Designing a minibinder for a Mucilaginibacter protein

The target is a putative nucleic acid-binding protein from an unclassified Mucilaginibacter, possibly just one domain of it.

Target sequence: MIVVADTNILFSACLTPDNRIFEILFSTSPKLQLISSYYAIEELRQHKAKLIRLSKHSEQEIEILLMAVLKQIDFFGEDIIEKKYWIEADNLTKGVDSKDISFVALALKTNAMLWTGDKKLVNHLKTLNFENIINTSELYALLSIDN

The starting binder is a helical protein of 69 residues: MRELDERVDEVLEALEALAPDSPLAKRFLEVVERARERRDSSEFSERKLRSLLEFAELLIEQYRKERKQ

A model of the two together, with the target as the first chain:
Amino acid sequence: MIVVADTNILFSACLTPDNRIFEILFSTSPKLQLISSYYAIEELRQHKAKLIRLSKHSEQEIEILLMAVLKQIDFFGEDIIEKKYWIEADNLTKGVDSKDISFVALALKTNAMLWTGDKKLVNHLKTLNFENIINTSELYALLSIDN
Amino acid sequence: MRELDERVDEVLEALEALAPDSPLAKRFLEVVERARERRDSSEFSERKLRSLLEFAELLIEQYRKERKQ
Repeated sequence: MIVVADTNILFSACLTPDNRIFEILFSTSPKLQLISSYYAIEELRQHKAKLIRLSKHSEQEIEILLMAVLKQIDFFGEDIIEKKYWIEADNLTKGVDSKDISFVALALKTNAMLWTGDKKLVNHLKTLNFENIINTSELYALLSIDN
Repeated sequence: MRELDERVDEVLEALEALAPDSPLAKRFLEVVERARERRDSSEFSERKLRSLLEFAELLIEQYRKERKQ
């Protein structure tokens, strides 16, 4: 099962409140493959100070946490995604925040499930018949039951 | 084989000692405990466990350095 993690999922993993994301990222299940765009790394690194402030962790704790989280994910450059997937992703993300275009394009190329908690994005994509979407509760349940 | 299991036990002991004072150590404790519970599962990745232990050990070493200061 291939799952694309978006930037907000990775931010949430670095913050304290939702340990289910942390348990998914560090799952020892060989059936789960987590992928993402290098765009997400750039966003996390640009907002390191915010992560330190909001998580109430030290800078050194955040550095270890970031390395640990990022190590669980296979990252892909935007250059490996063919133009047709960018065009389709652009059409699918019109009317919502375009920051998600990279993750949608990667999901289209890889036929992966898009892992997101953004309800506006989920509702929008479903109206366009893009249904390869999974939320944290659904993914957590799959890893807890189906082995 | 046994080296990996002993490594898990050592990491758990260290994280248990740190968890009362470190929310991050507590988060790592929970995922390492879950990995140990799945150790005998037919669907288990030693590579993923080794990666998890590597970062837990880095966190433990960071706290040991801070205590010496």

The site spans the target's helices around F22 and I64 and nearby loops, including S27 to P30. All structures and outcomes here come from computer prediction rather than laboratory measurement.

Each trial makes one or more swaps in the parent sequence, the best design up to that point. Target residues are marked as such, and all others are the binder's.

1. What does V31->F/L58->V do? V31, in helix 2, rests against target F22, E23 and F26, while L58, in helix 3, only grazes target I64. Predicted affinity is much lower, and both swaps are dropped. V58 reaches target I64, but F31 loses target F26, and neighboring F28 loses target F22. A rigid ring may fit poorly at position 31, though the two swaps cannot be judged separately.

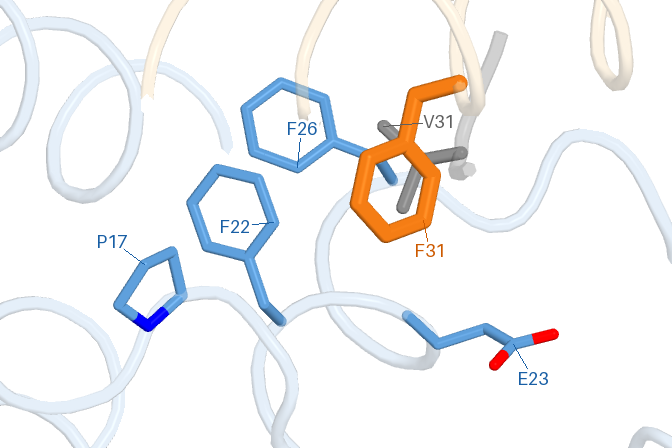
V31->F near target F22, E23 and F26, with the old side chain in gray, the new one in orange and target residues in blue. Throughout, dashed lines are the polar contacts of just the one model drawn; the text counts only contacts that most of the models share.

2. How does F44->H/L58->A fare? F44, in helix 3, lies against target T28, and L58 skims target I64. The pair has higher predicted affinity and enters the parent sequence. H44 keeps target T28, adds target P30 and hydrogen-bonds to the backbone of target S29, while A58 settles against target I64. A ring with polar nitrogens plausibly suits a loop with exposed backbone, but either swap could be responsible.

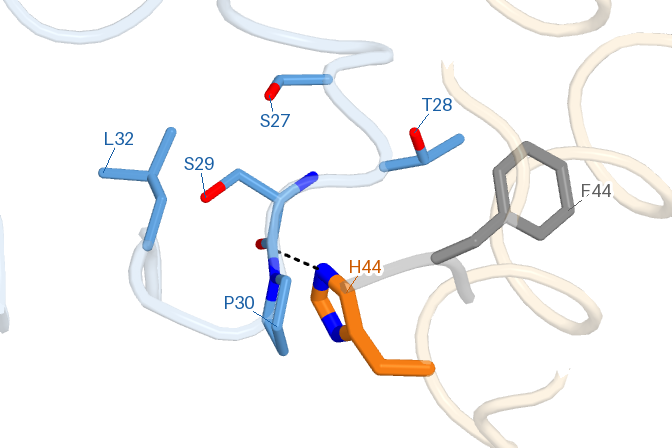
F44->H beside target S27 to P30, with the old binder laid onto the new pose.

3. What follows from R38->A/S51->D? R38, in helix 2, touches target S144, and S51 hydrogen-bonds to target Q72. Predicted affinity falls, so neither is kept. A38 only brushes target T28, and D51 touches target K71 instead of bonding to target Q72. R27 also lets go of target N19. These lost polar contacts may explain the drop.

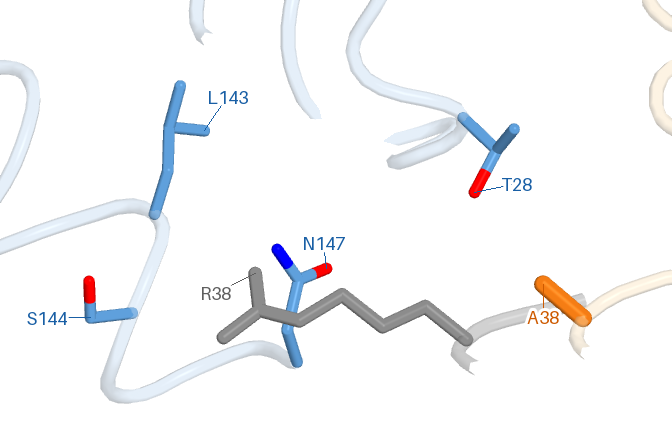
R38->A with target T28, L143, S144 and N147.

4. What about R38->Q/D40->K/E66->A? R38 touches target S144, the loop residue D40 has no lasting partner, and E66 grazes target S58. Predicted affinity is lower, and the set is discarded. Q38 meets target N147, while K40 and A66 hold no contact. Hydrogen bonds from R27 and E30 to target A13 and N19 disappear, which may matter, though no single swap can be blamed.

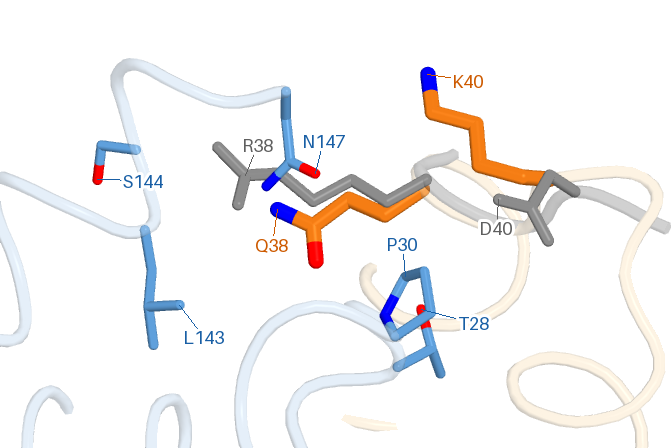
R38->Q/D40->K with target T28, P30, S144 and N147.

5. What happens with R34->F, where the arginine forms a salt bridge with target E23? Predicted affinity is about the same, and R34 stays. F34 lies against that glutamate, so surface contact apparently substitutes for the charge pair.

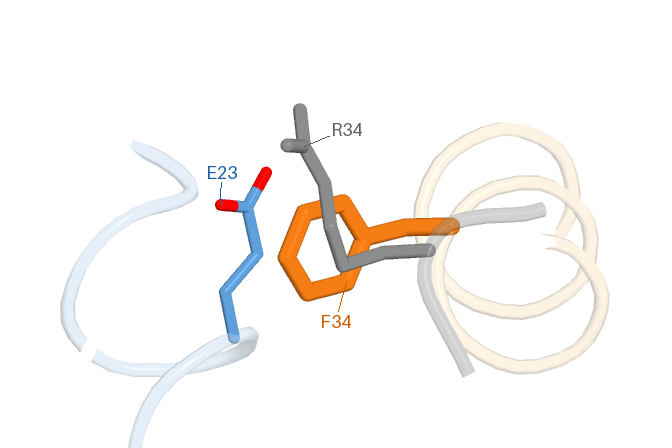
R34->F beside target E23.

6. What does A35->V change? A35, in helix 2, has no regular contact with the target. Predicted affinity rises, and the swap is carried forward. V35 reaches target F26, joining V31 and L52 around that ring. The extra methyl groups probably fill out this hydrophobic cluster, and H44 also gains a hydrogen bond to the backbone of target S27.

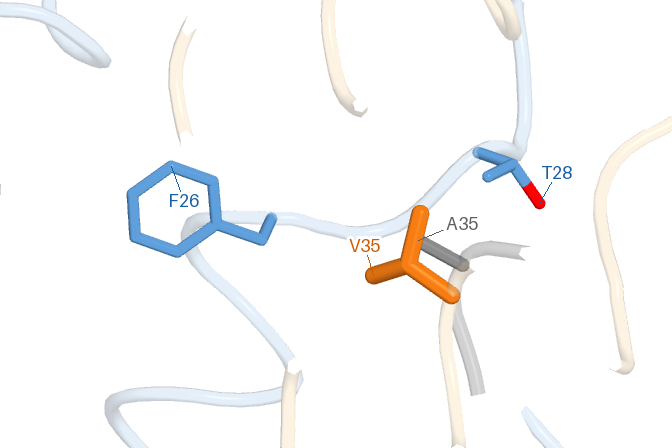
A35->V near target F26 and T28.

7. How does R27->Q compare? R27, in helix 2, hydrogen-bonds to target N19 and the backbone of target A13. There is no real change in predicted affinity, and the swap is not adopted. Q27 loses those bonds and leans on target F22, suggesting that they add little or that the new contact offsets them.

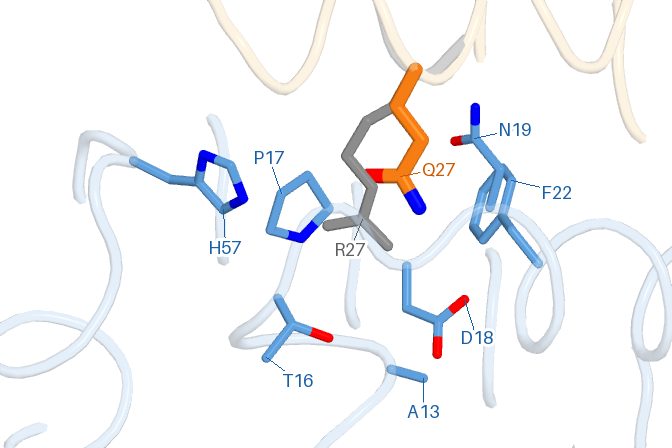
R27->Q near target A13, N19 and F22.

8. What comes of R38->Y/R39->K/L52->F? R38 lightly touches target T28, L143, S144 and N147, R39 grazes target T28, and L52, in helix 3, sits against target F26. Predicted affinity is far lower, and the parent sequence stands. Y38 lies on target T28, K39 has no partner, and F52 meets both target F22 and F26. Larger rings may crowd the interface, but the contacts do not explain so large a loss.

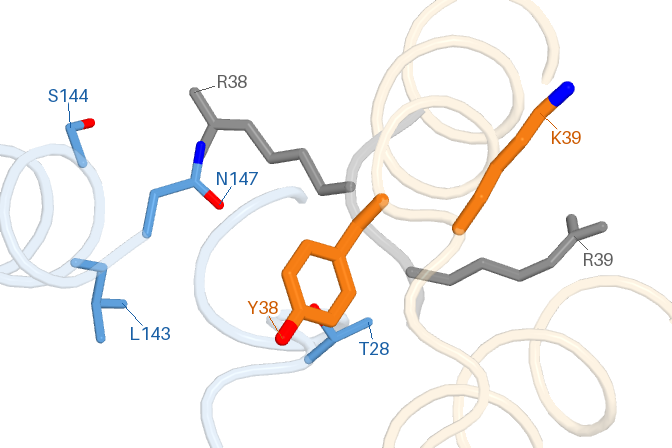
R38->Y/R39->K with target T28, L143, S144 and N147.

9. What is the effect of S22->R/R34->F/K68->R? The loop residue S22 hydrogen-bonds to target E61, R34 pairs with target E23, and K68 makes no stable contact. Predicted affinity is higher, and all three join the parent sequence. R22 only grazes target E61, F34 rests on target E23, and R68 remains unengaged. A positive charge near target E61 may help, but the contacts give no clear reason. R34->F alone was neutral on an earlier parent, hinting at the other swaps or the combination.

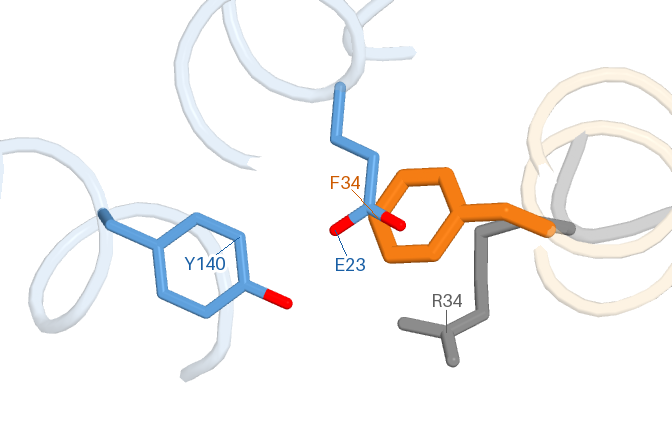
R34->F with target E23 and Y140.

10. What does R27->Q do in this parent sequence? R27 now hydrogen-bonds to the backbone of target A13 and T16 and touches target F22. Predicted affinity holds level, so R27 remains. Q27 keeps only the contact with target F22, while R22 forms a salt bridge with target E61. The backbone bonds again look dispensable.

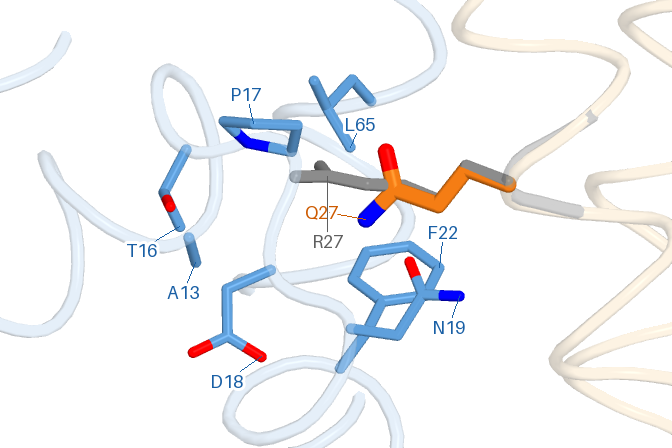
R27->Q near target A13, T16 and F22.

11. How does R47->K fare, at a helix 3 position with no lasting target contact? Predicted affinity is essentially unchanged, and the swap is left out. K47 finds no partner either, and keeping the same charge probably disturbs little.

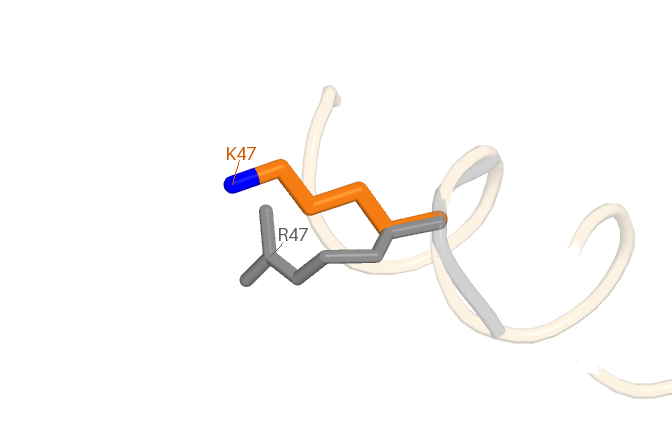
R47->K, with no target residue close enough to be drawn.

12. What results from D40->N/F55->D? D40 holds no contact, whereas F55, in helix 3, spreads across target I64, M67, A68 and K71. Predicted affinity stays about the same, and neither swap is kept. N40 remains unengaged. D55 retains target A68, and both it and E54 form salt bridges with target K71. Charge pairing may make up for the lost hydrophobic surface.

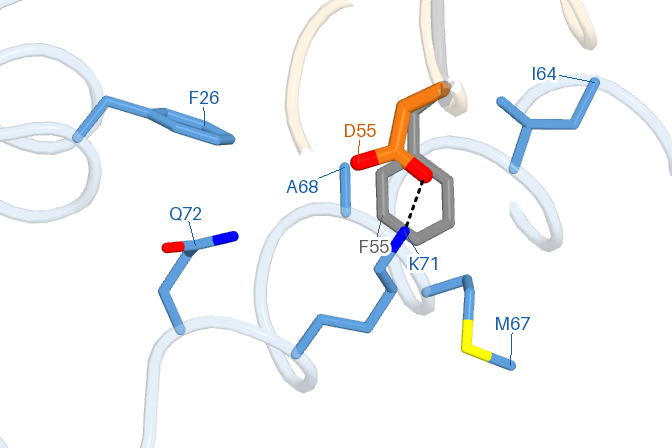
F55->D with target I64, M67, A68 and K71.

13. What about V31->L, where the valine touches target N19, F22 and F26? The two designs are similar in predicted affinity, so V31 stays. L31 meets target F22, E23 and F26, but F28 loses target F22 and V35 loses target F26. The longer side chain seems to take over its neighbors' contacts for no net gain.

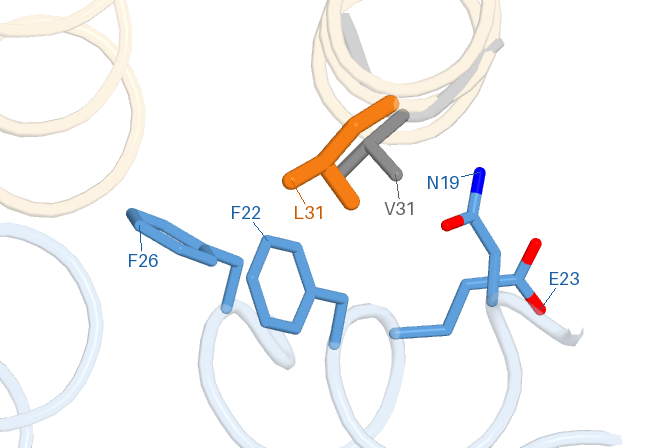
V31->L among target N19, F22, E23 and F26.

14. What does F34->H do to a position that rests on target E23? Predicted affinity hardly moves, and F34 is retained. H34 lies against the same glutamate. Arginine, phenylalanine and histidine all reach it, so the chemistry here appears flexible.

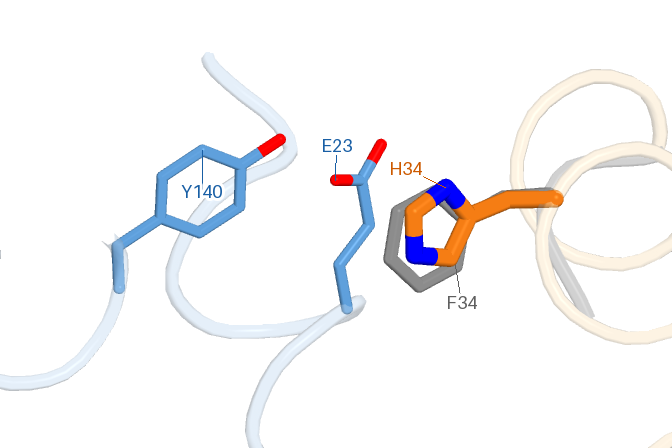
F34->H with target E23 and Y140.

15. How does L18->V compare? L18, in helix 1, has no regular contact with the target. Predicted affinity is comparable, and the parent sequence is unchanged. V18 does not engage the target either, and the binder seems to tolerate the smaller side chain.

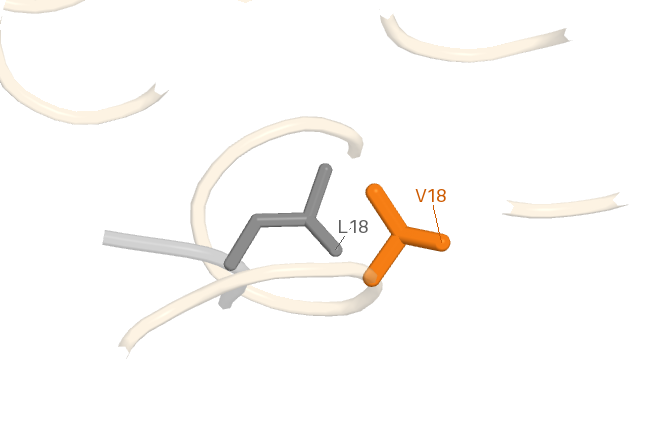
L18->V, with the old binder laid onto the new pose and no target residue close enough to be drawn.

16. What follows from R27->Q/S45->A? R27 bonds to the backbone of target A13 and T16 and touches target F22, while S45 sits against target T28. No clear difference in predicted affinity appears, and the pair is set aside. Q27 keeps target F22 and A45 keeps target T28, suggesting that the serine hydroxyl is not needed.

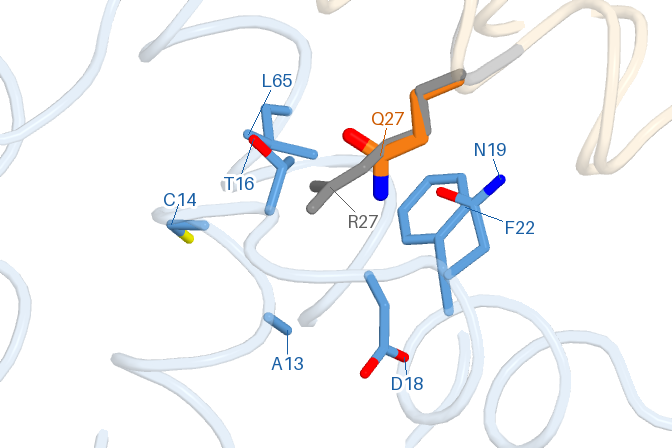
R27->Q with target A13, T16 and F22.

17. What happens with R27->Q/V31->L/A56->G? R27 contacts target A13, T16 and F22, V31 touches target N19, F22 and F26, and A56 has no partner. Predicted affinity is again level, and nothing is carried forward. Q27 bonds to the backbone of target T16 and touches target F22, L31 covers target F22 and F26, and G56 makes no contact. Glycine tends to weaken helices, but no net cost shows here.

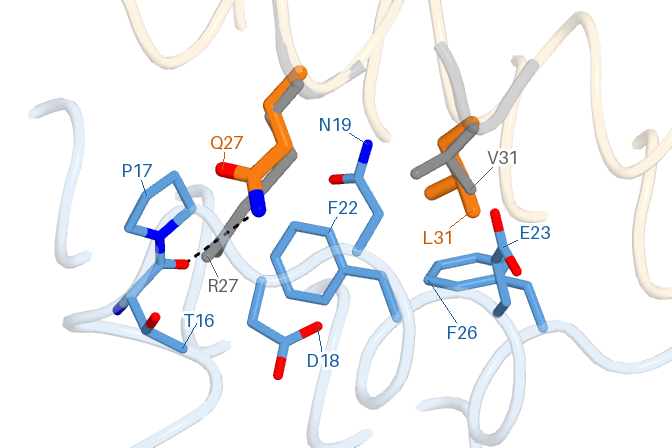
R27->Q/V31->L near target T16, F22 and F26.

18. What does V11->A/R27->Q do? V11, in helix 1, has no lasting target contact, and R27 engages target A13, T16 and F22. The pair gives lower predicted affinity and is dropped. A11 remains unengaged, and Q27 bonds to target N19 and touches target F22. F28 loses target F22, and F55 loses target M67 and K71. Since R27->Q alone was neutral on this parent, V11->A is the likelier cause, perhaps by loosening the binder's own core.

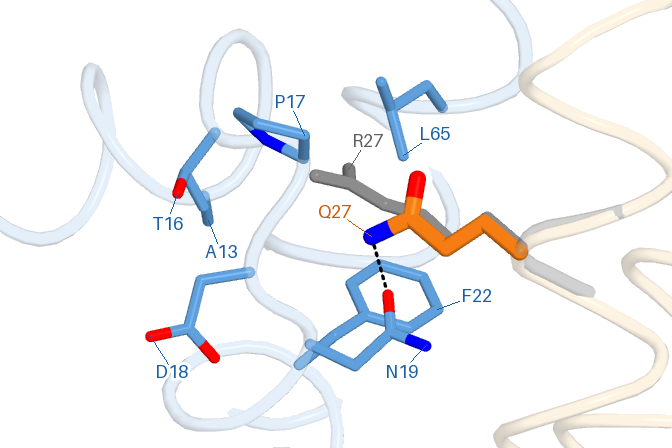
R27->Q near target T16, N19 and F22.

The best design comes from trial 9 and carries S22->R/R34->F/A35->V/F44->H/L58->A/K68->R. Its predicted affinity is much higher than that of the start, and its interface is modelled with confidence.

Final sequence: MRELDERVDEVLEALEALAPDRPLAKRFLEVVEFVRERRDSSEHSERKLRSLLEFAEALIEQYRKERRQ

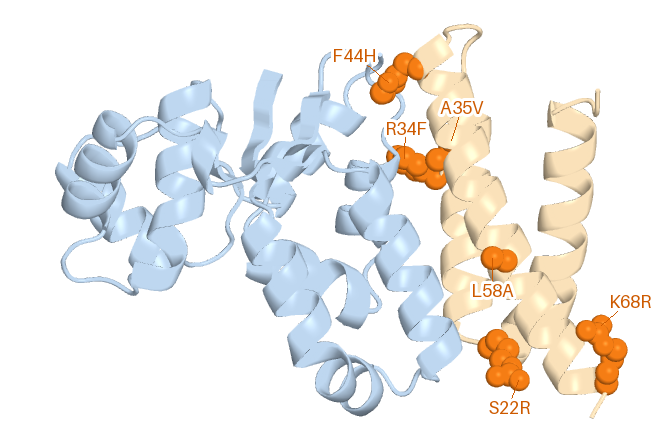
The final complex, with the target in pale blue, the binder in pale orange and side chains that differ from the start as orange spheres.

The predictions favor hydrophobic cover over target F22 and F26, supplied by F28, V31, V35 and L52. Valine at 35 is the only swap that raises predicted affinity by itself, and position 31 accepts valine or leucine. L24, F55, A58 and L59 cover the target helix around I64 and L65, although an aspartate at 55 that pairs with target K71 is tolerated.

Around these patches, the favored design is polar: H44 bonds to the target's S27 to P30 loop, K48 and S51 to target Q72, E30 to target N19, and Y63 to target E61. Histidine at 44 and alanine at 58 are supported only as a pair. Positions 27, 34, 45 and 47 tolerate the alternatives tried.

The predictions argue for caution with phenylalanine at 31 or 52, replacing R38, an aspartate at 51 and shrinking V11. Each appears only alongside other swaps, but always in a design with lower predicted affinity.